Researcher: The target is human UPF0696 protein C11orf68: EDGFTAEHLAAEAMAADMDPWLVFDARTTPATELDAWLAKYPPSQVTRYGDPGSPNSEPVGWIAVYGQGYSPNSGDVQGLQAAWEALQTSGRPITPGTLRQLAITHHVLSGKWLMHLAPGFKLDHAWAGIARAVVEGQLQVAKVSPRAKEGGRQVICVYTDDFTDRLGVLEADSAIRAAGIKCLLTYKPDVYTYLGIYRANRWHLCPTLYESRFQLGGSARGSRVLDRANNVELT

The starting design is a 92-residue minibinder: SVTIRVEIRKGDRTYRFYWVVDSPEELRRWIELILEWLRYLGVDEVTVEVKADSPEEAREIAEILRELFKELGFKDVTIRVEGDKVEVTGTL

Structure prediction before any mutation:
Amino acid sequence: EDGFTAEHLAAEAMAADMDPWLVFDARTTPATELDAWLAKYPPSQVTRYGDPGSPNSEPVGWIAVYGQGYSPNSGDVQGLQAAWEALQTSGRPITPGTLRQLAITHHVLSGKWLMHLAPGFKLDHAWAGIARAVVEGQLQVAKVSPRAKEGGRQVICVYTDDFTDRLGVLEADSAIRAAGIKCLLTYKPDVYTYLGIYRANRWHLCPTLYESRFQLGGSARGSRVLDRANNVELT
Amino acid sequence: SVTIRVEIRKGDRTYRFYWVVDSPEELRRWIELILEWLRYLGVDEVTVEVKADSPEEAREIAEILRELFKELGFKDVTIRVEGDKVEVTGTL
């Protein structure tokens, strides 16, 4: 995307997963504390490695908000990966339907809406809106990357439980739009990440399942959602 | 394609990652970056398991992994090669 290689991006993602996270967990923290937490840790000022002058003194991999109903469940990831390896040697065709069935069989159903924003007020405002939607129960789990030293774009991830539940995915899109977010959103099932299937892959699979574009008028929902796999508008 | 599994122990936590690359050359770049980050993160033990396209490729990869673990300062390095699979474990 920014001229970095896939291996650099993968290694940085690994490191971010392993570093400490800053978490507001609505299951254990009163909702009335959210605004103070957001003011203390705006994602445009929380630095990846704990730079002098930032609110964090230690590295931060992710900033996250967990809703009241958050129940982590990655599914049978090891079984998924074993079945994927077997499938590759079986001679059977590998298609988006194949990946969907593997995900269902092994209960690896989570996915996420993604948005990319530059550091600053717009990012911090978008994150605050998403965080409030999570604590209020309209969304379940979200995370945002901290500010990198280079100051590139940051990503907000808003998770859903089941990428095969189209209605649930569209409801999350609506909740994001209700928080005032107007930028492009893309939706990626986690199964592609767990199988190491990136945008450039030998099977020409597209890890982006849906795109959502903000739209005034024309539709009742205020956004236009495209199914990338079938090239069909859903809204 | 070459499948990479990495299992990492840091304190009482275990982390697992899975990647797919197209060649031993690409694998070298990926593993070098991964091990550099793991050294920076201060992990205790790293196991890298690779499934290659052939036993010949697996032996080539074993050499690559041996060199990288040595160059990046890992200790107690053990290497197992069985058919098209390589497993390397090292500690910091």

How does it sit?

Modeller: Every structure and outcome here is a computed prediction, with no laboratory measurement behind it. The binder's first helix lies against target Glu7 through Met18, and binder Phe17, Leu38 and their neighbours surround target Met14 and Met18. Binder Tyr18 meets target Trp84 and Leu195, while binder Arg5 and Arg29 form salt bridges with target Glu85 and Glu7, respectively.

Researcher: Call the best design so far the parent. Where does the binder variant with p.Asp22Ser and p.Trp30Phe stand?

Modeller: Ahead in predicted binding, so it becomes the parent. The smaller Phe30 keeps target Glu7 and Ala10 but leaves Ala6, and binder Val20 gains a backbone hydrogen bond to target Gly196. Position 22 has no lasting contact either way. The smaller ring may let the binder settle better, though both swaps arrive together.

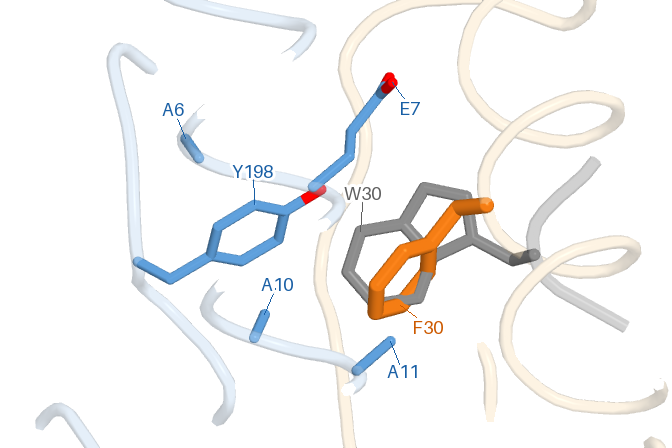
The p.Trp30Phe swap, with the old side chain gray, the new orange, and target residues including Ala6, Glu7 and Ala10 blue. The close-ups each come from a single predicted structure, whose polar contacts are dashed; some don't hold up in repeat predictions, and the text doesn't count them.

Researcher: True or false: p.Phe17Val with p.Glu26Tyr binds less tightly than the parent.

Modeller: True, far less tightly in the prediction. Phe17 covers target Met14, Asp17 and Met18, whereas valine only grazes Met14. Tyr26 shifts to target Gly3 and Phe4, giving up glutamate's hydrogen bond to target Tyr198 and salt bridge to target Arg199. Either loss could matter.

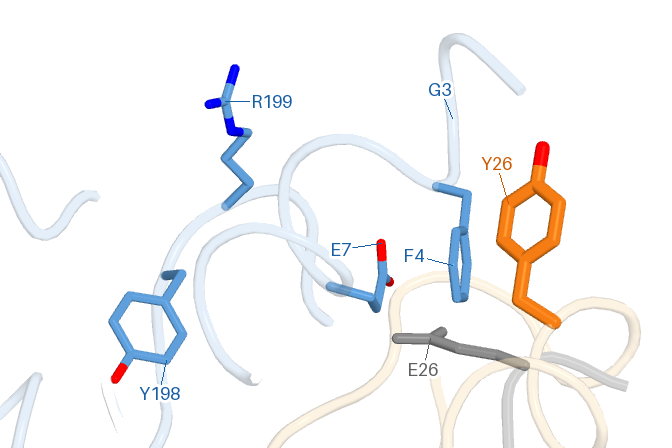
The p.Glu26Tyr swap with target Gly3, Phe4, Tyr198 and Arg199.

Researcher: Tell me what p.Ser22Asp with p.Phe30Tyr does to affinity.

Modeller: Predicted affinity is about unchanged, so the parent stays. Tyr30 regains target Ala6, while binder Val20 loses its backbone bond, possibly an even trade.

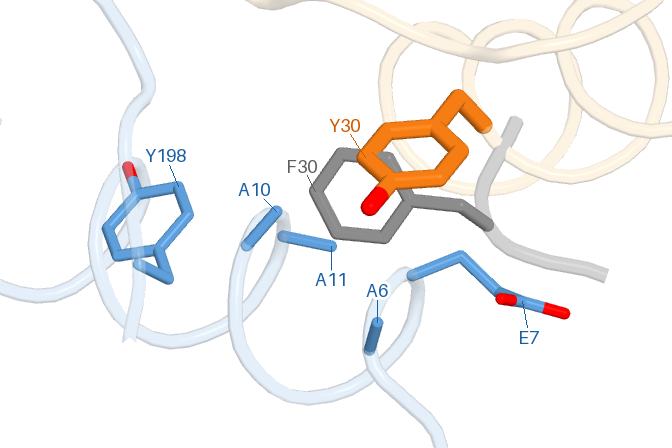
The p.Phe30Tyr swap with target Ala6, Glu7 and Ala10.

Researcher: Where do p.Arg16Tyr, p.Ser22Glu and p.Glu26Gln together leave binding?

Modeller: Level with the parent, as modelled. Tyr16 rests more fully on target Gln78, and Glu22 skims target Arg202. Gln26 loses target Tyr198 and Arg199 but replaces a like-charge encounter with target Glu7 by a hydrogen bond, which may compensate.

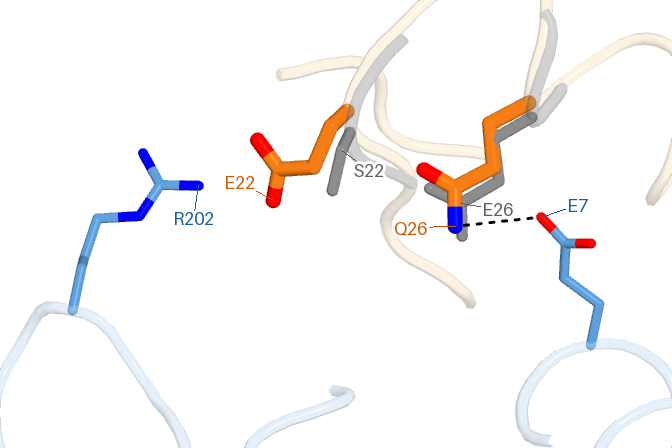
The p.Glu26Gln and p.Ser22Glu swaps with target Glu7 and Arg202.

Researcher: True or false: p.Ser1Asp with p.Ser22Asp weakens binding.

Modeller: False; predicted binding is slightly tighter, and both carry forward. Asp1 keeps serine's contacts with target Arg202 and Trp203 and adds a salt bridge to that arginine, a plausible source of the gain. Asp22 only brushes target Arg199.

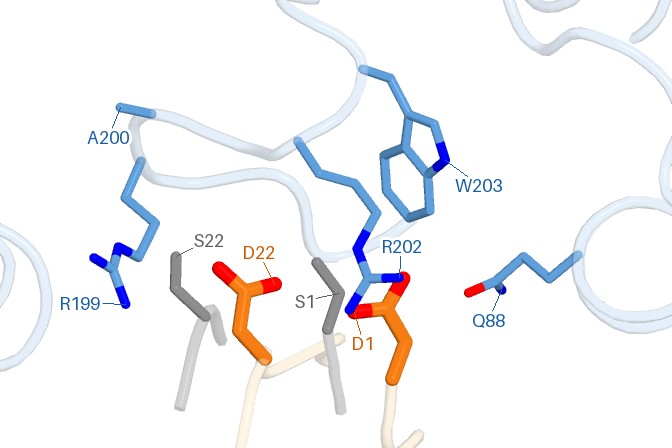
The p.Ser1Asp and p.Ser22Asp swaps with target Arg199, Arg202 and Trp203.

Researcher: What does p.Asp1Ser with p.Thr3Leu do to affinity?

Modeller: It lowers predicted affinity sharply. Ser1 loses the salt bridge and target Trp203, and Leu3, like threonine, hardly reaches the target. Binder Arg5 also loses its hydrogen bond to target Gln81, and some helix packing goes, suggesting a shifted fit.

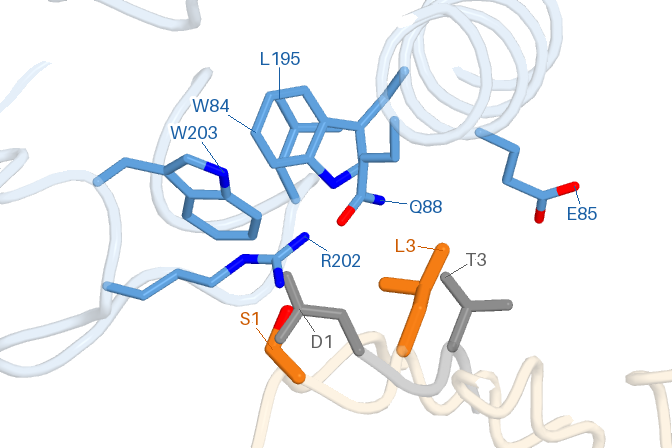
The p.Asp1Ser and p.Thr3Leu swaps with target Trp84, Gln88 and Arg202.

Researcher: Where does p.Asp1Ser with p.Leu33Trp stand?

Modeller: Far behind the parent in predicted binding. Leu33 fits against target Glu7 and His8, and tryptophan may be too bulky there. The variant cannot be placed reliably, so its contacts offer no explanation.

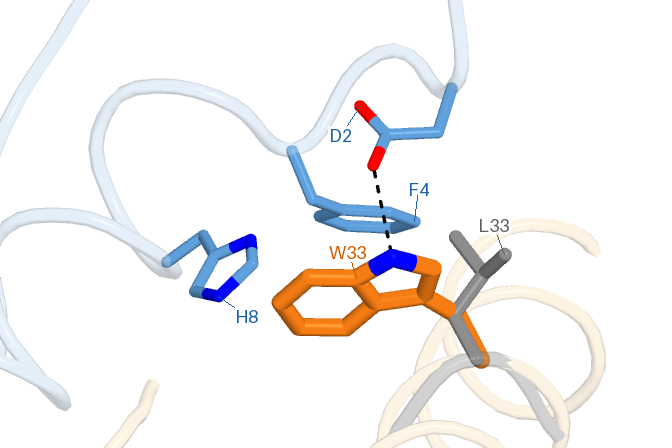
The p.Leu33Trp swap with target Asp2, Phe4 and His8.

Researcher: True or false: p.Asp1Ser with p.Glu49Tyr binds less tightly.

Modeller: True, as predicted. Ser1 trades the salt bridge to target Arg202 for a hydrogen bond, and binder Arg5, Phe17 and Tyr18 lose some contact. Neither residue at position 49 steadily engages the target, so any effect there is probably indirect.

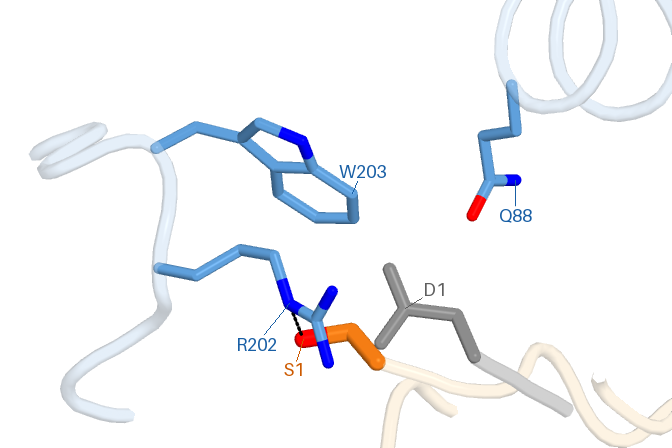
The p.Asp1Ser swap with target Gln88, Arg202 and Trp203.

Researcher: Tell me what p.Lys10Arg does to affinity.

Modeller: It raises computed affinity, giving a new parent. Lysine has no stable partner, whereas Arg10 hydrogen-bonds to the backbone of target Met18. Arginine's longer reach and extra donors probably make that possible.

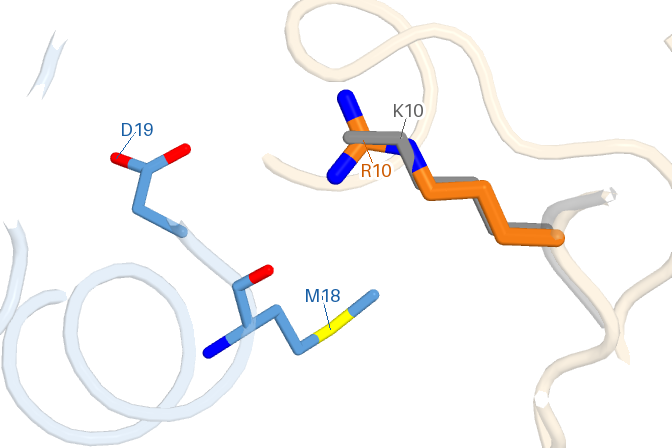
The p.Lys10Arg swap with target Met18 and Asp19.

Researcher: Where does the variant with p.Asp1Ser, p.Arg10Lys and p.Leu33Phe stand?

Modeller: Far behind in modelled binding. The salt bridge to target Arg202 and the bond to target Met18 disappear. Phe33 keeps target His8 but exchanges Glu7 for Ala11. Alongside the tryptophan variant, this suggests position 33 tolerates aromatic rings poorly, though neither isolates that swap.

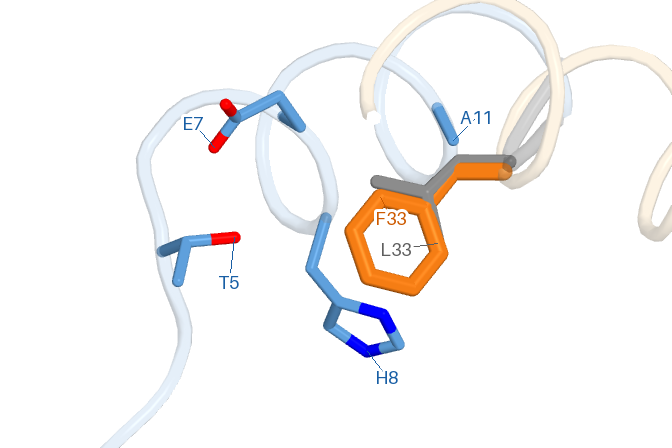
The p.Leu33Phe swap with target Glu7, His8 and Ala11.

Researcher: True or false: combining p.Asp1Ser, p.Glu7Trp and p.Arg10Lys weakens binding.

Modeller: False; predicted binding is roughly equal, and the parent stays. Binder position 7 has no regular contact before or after. The same salt bridge and hydrogen bond go, so they appear dispensable here.

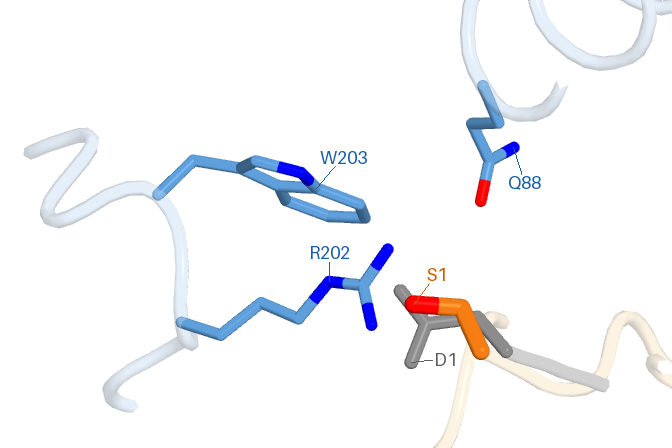
The p.Asp1Ser swap beside target Gln88, Arg202 and Trp203.

Researcher: What do p.Asp1Ser, p.Arg10Lys and p.Tyr40Arg do to affinity?

Modeller: They leave it about unchanged in the prediction and are not kept. Ser1 hydrogen-bonds to target Arg202 in place of the salt bridge, Lys10 releases target Met18, and neither side chain at position 40 holds the target.

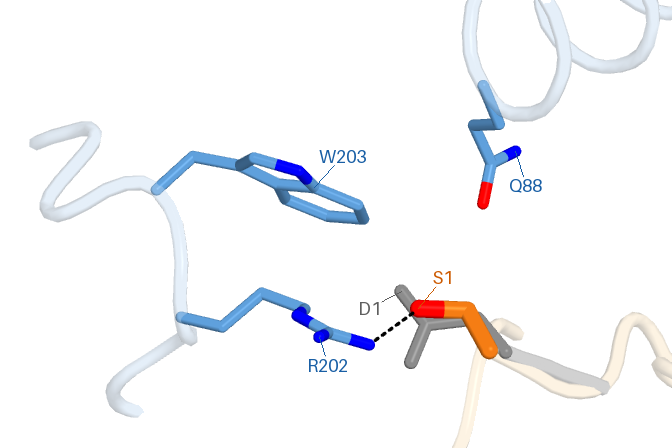
The p.Asp1Ser swap, shown with target Gln88, Arg202 and Trp203.

Researcher: Where do p.Asp1Ser, p.Arg10Lys and p.Arg16Thr put the design?

Modeller: Far behind the parent in predicted binding. Arg16 has no firm contact and Thr16 just grazes target Gln81, yet binder Arg5 loses its salt bridge to target Glu85, and binder Tyr18 its packing against target Trp84 and Glu85. Since the other two swaps can be tolerated, threonine may be unsettling this patch.

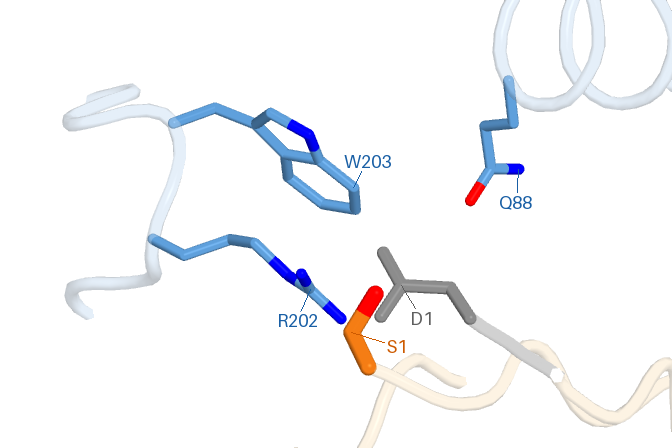
Target Gln88, Arg202 and Trp203 around the p.Asp1Ser swap.

Researcher: True or false: the variant with p.Asp1Ser, p.Arg10Lys and p.Lys51Arg binds less tightly.

Modeller: False; it is predicted to bind more tightly, and all three carry forward. Lys51 scarcely reaches target Glu85, whereas Arg51 forms a salt bridge with it. That plausibly outweighs the salt bridge and hydrogen bond surrendered at positions 1 and 10.

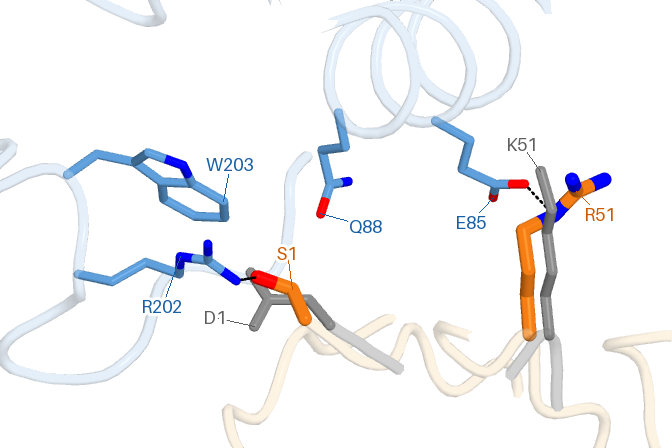
The p.Asp1Ser and p.Lys51Arg swaps with target Glu85, Arg202 and Trp203.

Researcher: Tell me what p.Thr14Arg with p.Arg51Lys does to affinity.

Modeller: It greatly lowers predicted affinity. Lys51 loses the bridge to target Glu85 and merely brushes target Thr89. That fits a preference for arginine, although position 14 could contribute despite having no persistent contact in either form.

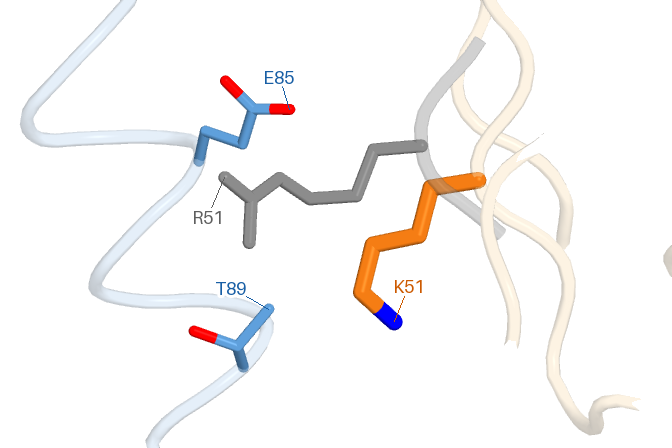
The p.Arg51Lys swap with target Glu85 and Thr89.

Researcher: Where does p.Glu26Arg stand?

Modeller: Behind the parent in computed binding. Arg26 gains a salt bridge to target Glu7 and a hydrogen bond to target Gly3's backbone, but abandons target Tyr198 and Arg199. Binder Arg29 loses its own bridge to target Glu7, so the two arginines may compete.

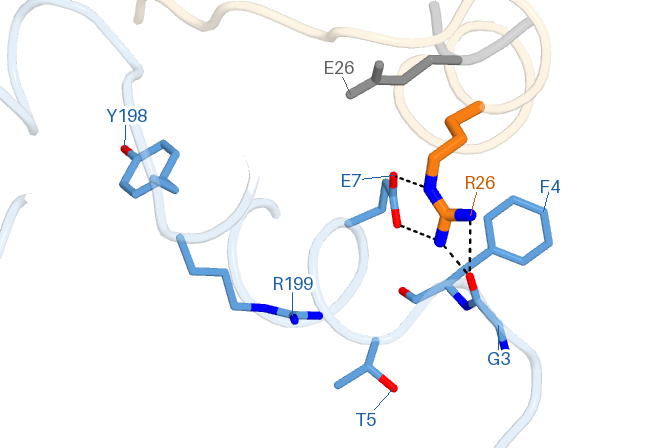
The p.Glu26Arg swap with target Gly3, Glu7, Tyr198 and Arg199.

Researcher: True or false: p.Glu26Lys with p.Arg51Lys weakens binding.

Modeller: True, in the prediction. Lys26 leaves target Tyr198 and Arg199 for Phe4 and Glu7, Lys51 drops the bridge to target Glu85, and binder Val20 loses its backbone bond. Both swaps may contribute.

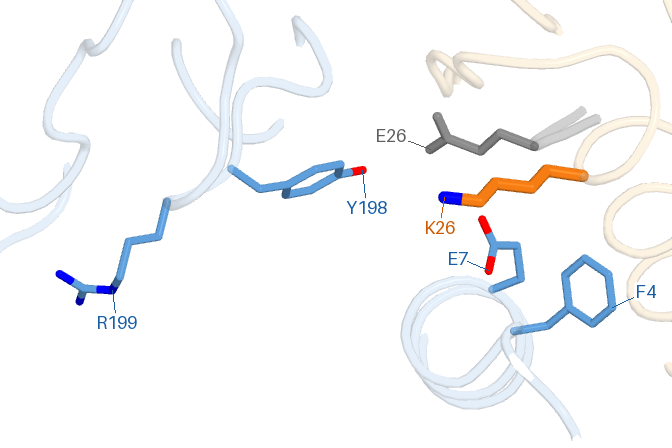
The p.Glu26Lys swap with target Phe4, Glu7, Tyr198 and Arg199.

Researcher: Which design is best overall?

Modeller: The variant that introduces Arg51: SVTIRVEIRKGDRTYRFYWVVDSPEELRRFIELILEWLRYLGVDEVTVEVRADSPEEAREIAEILRELFKELGFKDVTIRVEGDKVEVTGTL

Its only net swaps are p.Trp30Phe and p.Lys51Arg. Predicted binding is far better than at the start, and the interface is modelled with confidence.

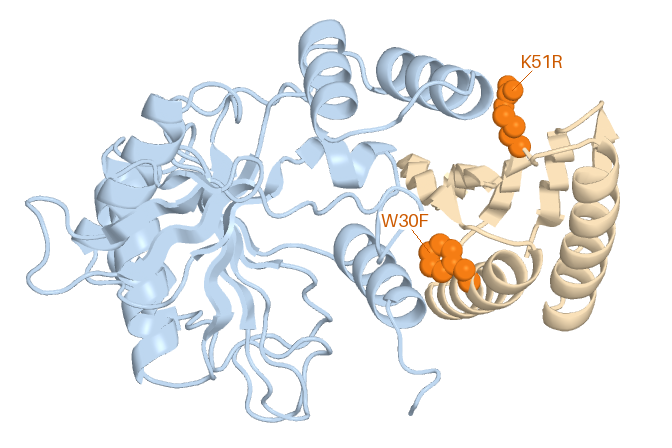
The final complex, with the target pale blue, the binder pale orange, and side chains differing from the start as orange spheres.

Researcher: What does this target want from a binder?

Modeller: The predictions favor hydrophobic cover for target Met14 and Met18, supplied by binder Phe17, Trp37, Leu38 and their neighbours, with binder Tyr18 against target Trp84. On the binder's helix they favor Phe30, with tyrosine comparable, and Leu33. Binder Arg5 and Arg51 pair with target Glu85, and binder Arg29 with target Glu7. Binder Glu26 holds target Tyr198 and Arg199, though glutamine is tolerated in one combination, and binder Val20's backbone meets target Gly196. Binder Asp1 and Arg10 look helpful but optional.

They disfavor a positive charge at binder position 26. Aromatics at 33, Val17, Tyr26, Thr16, Leu3, Arg14 and Tyr49 also deserve caution in the binder, though each appears only alongside other swaps.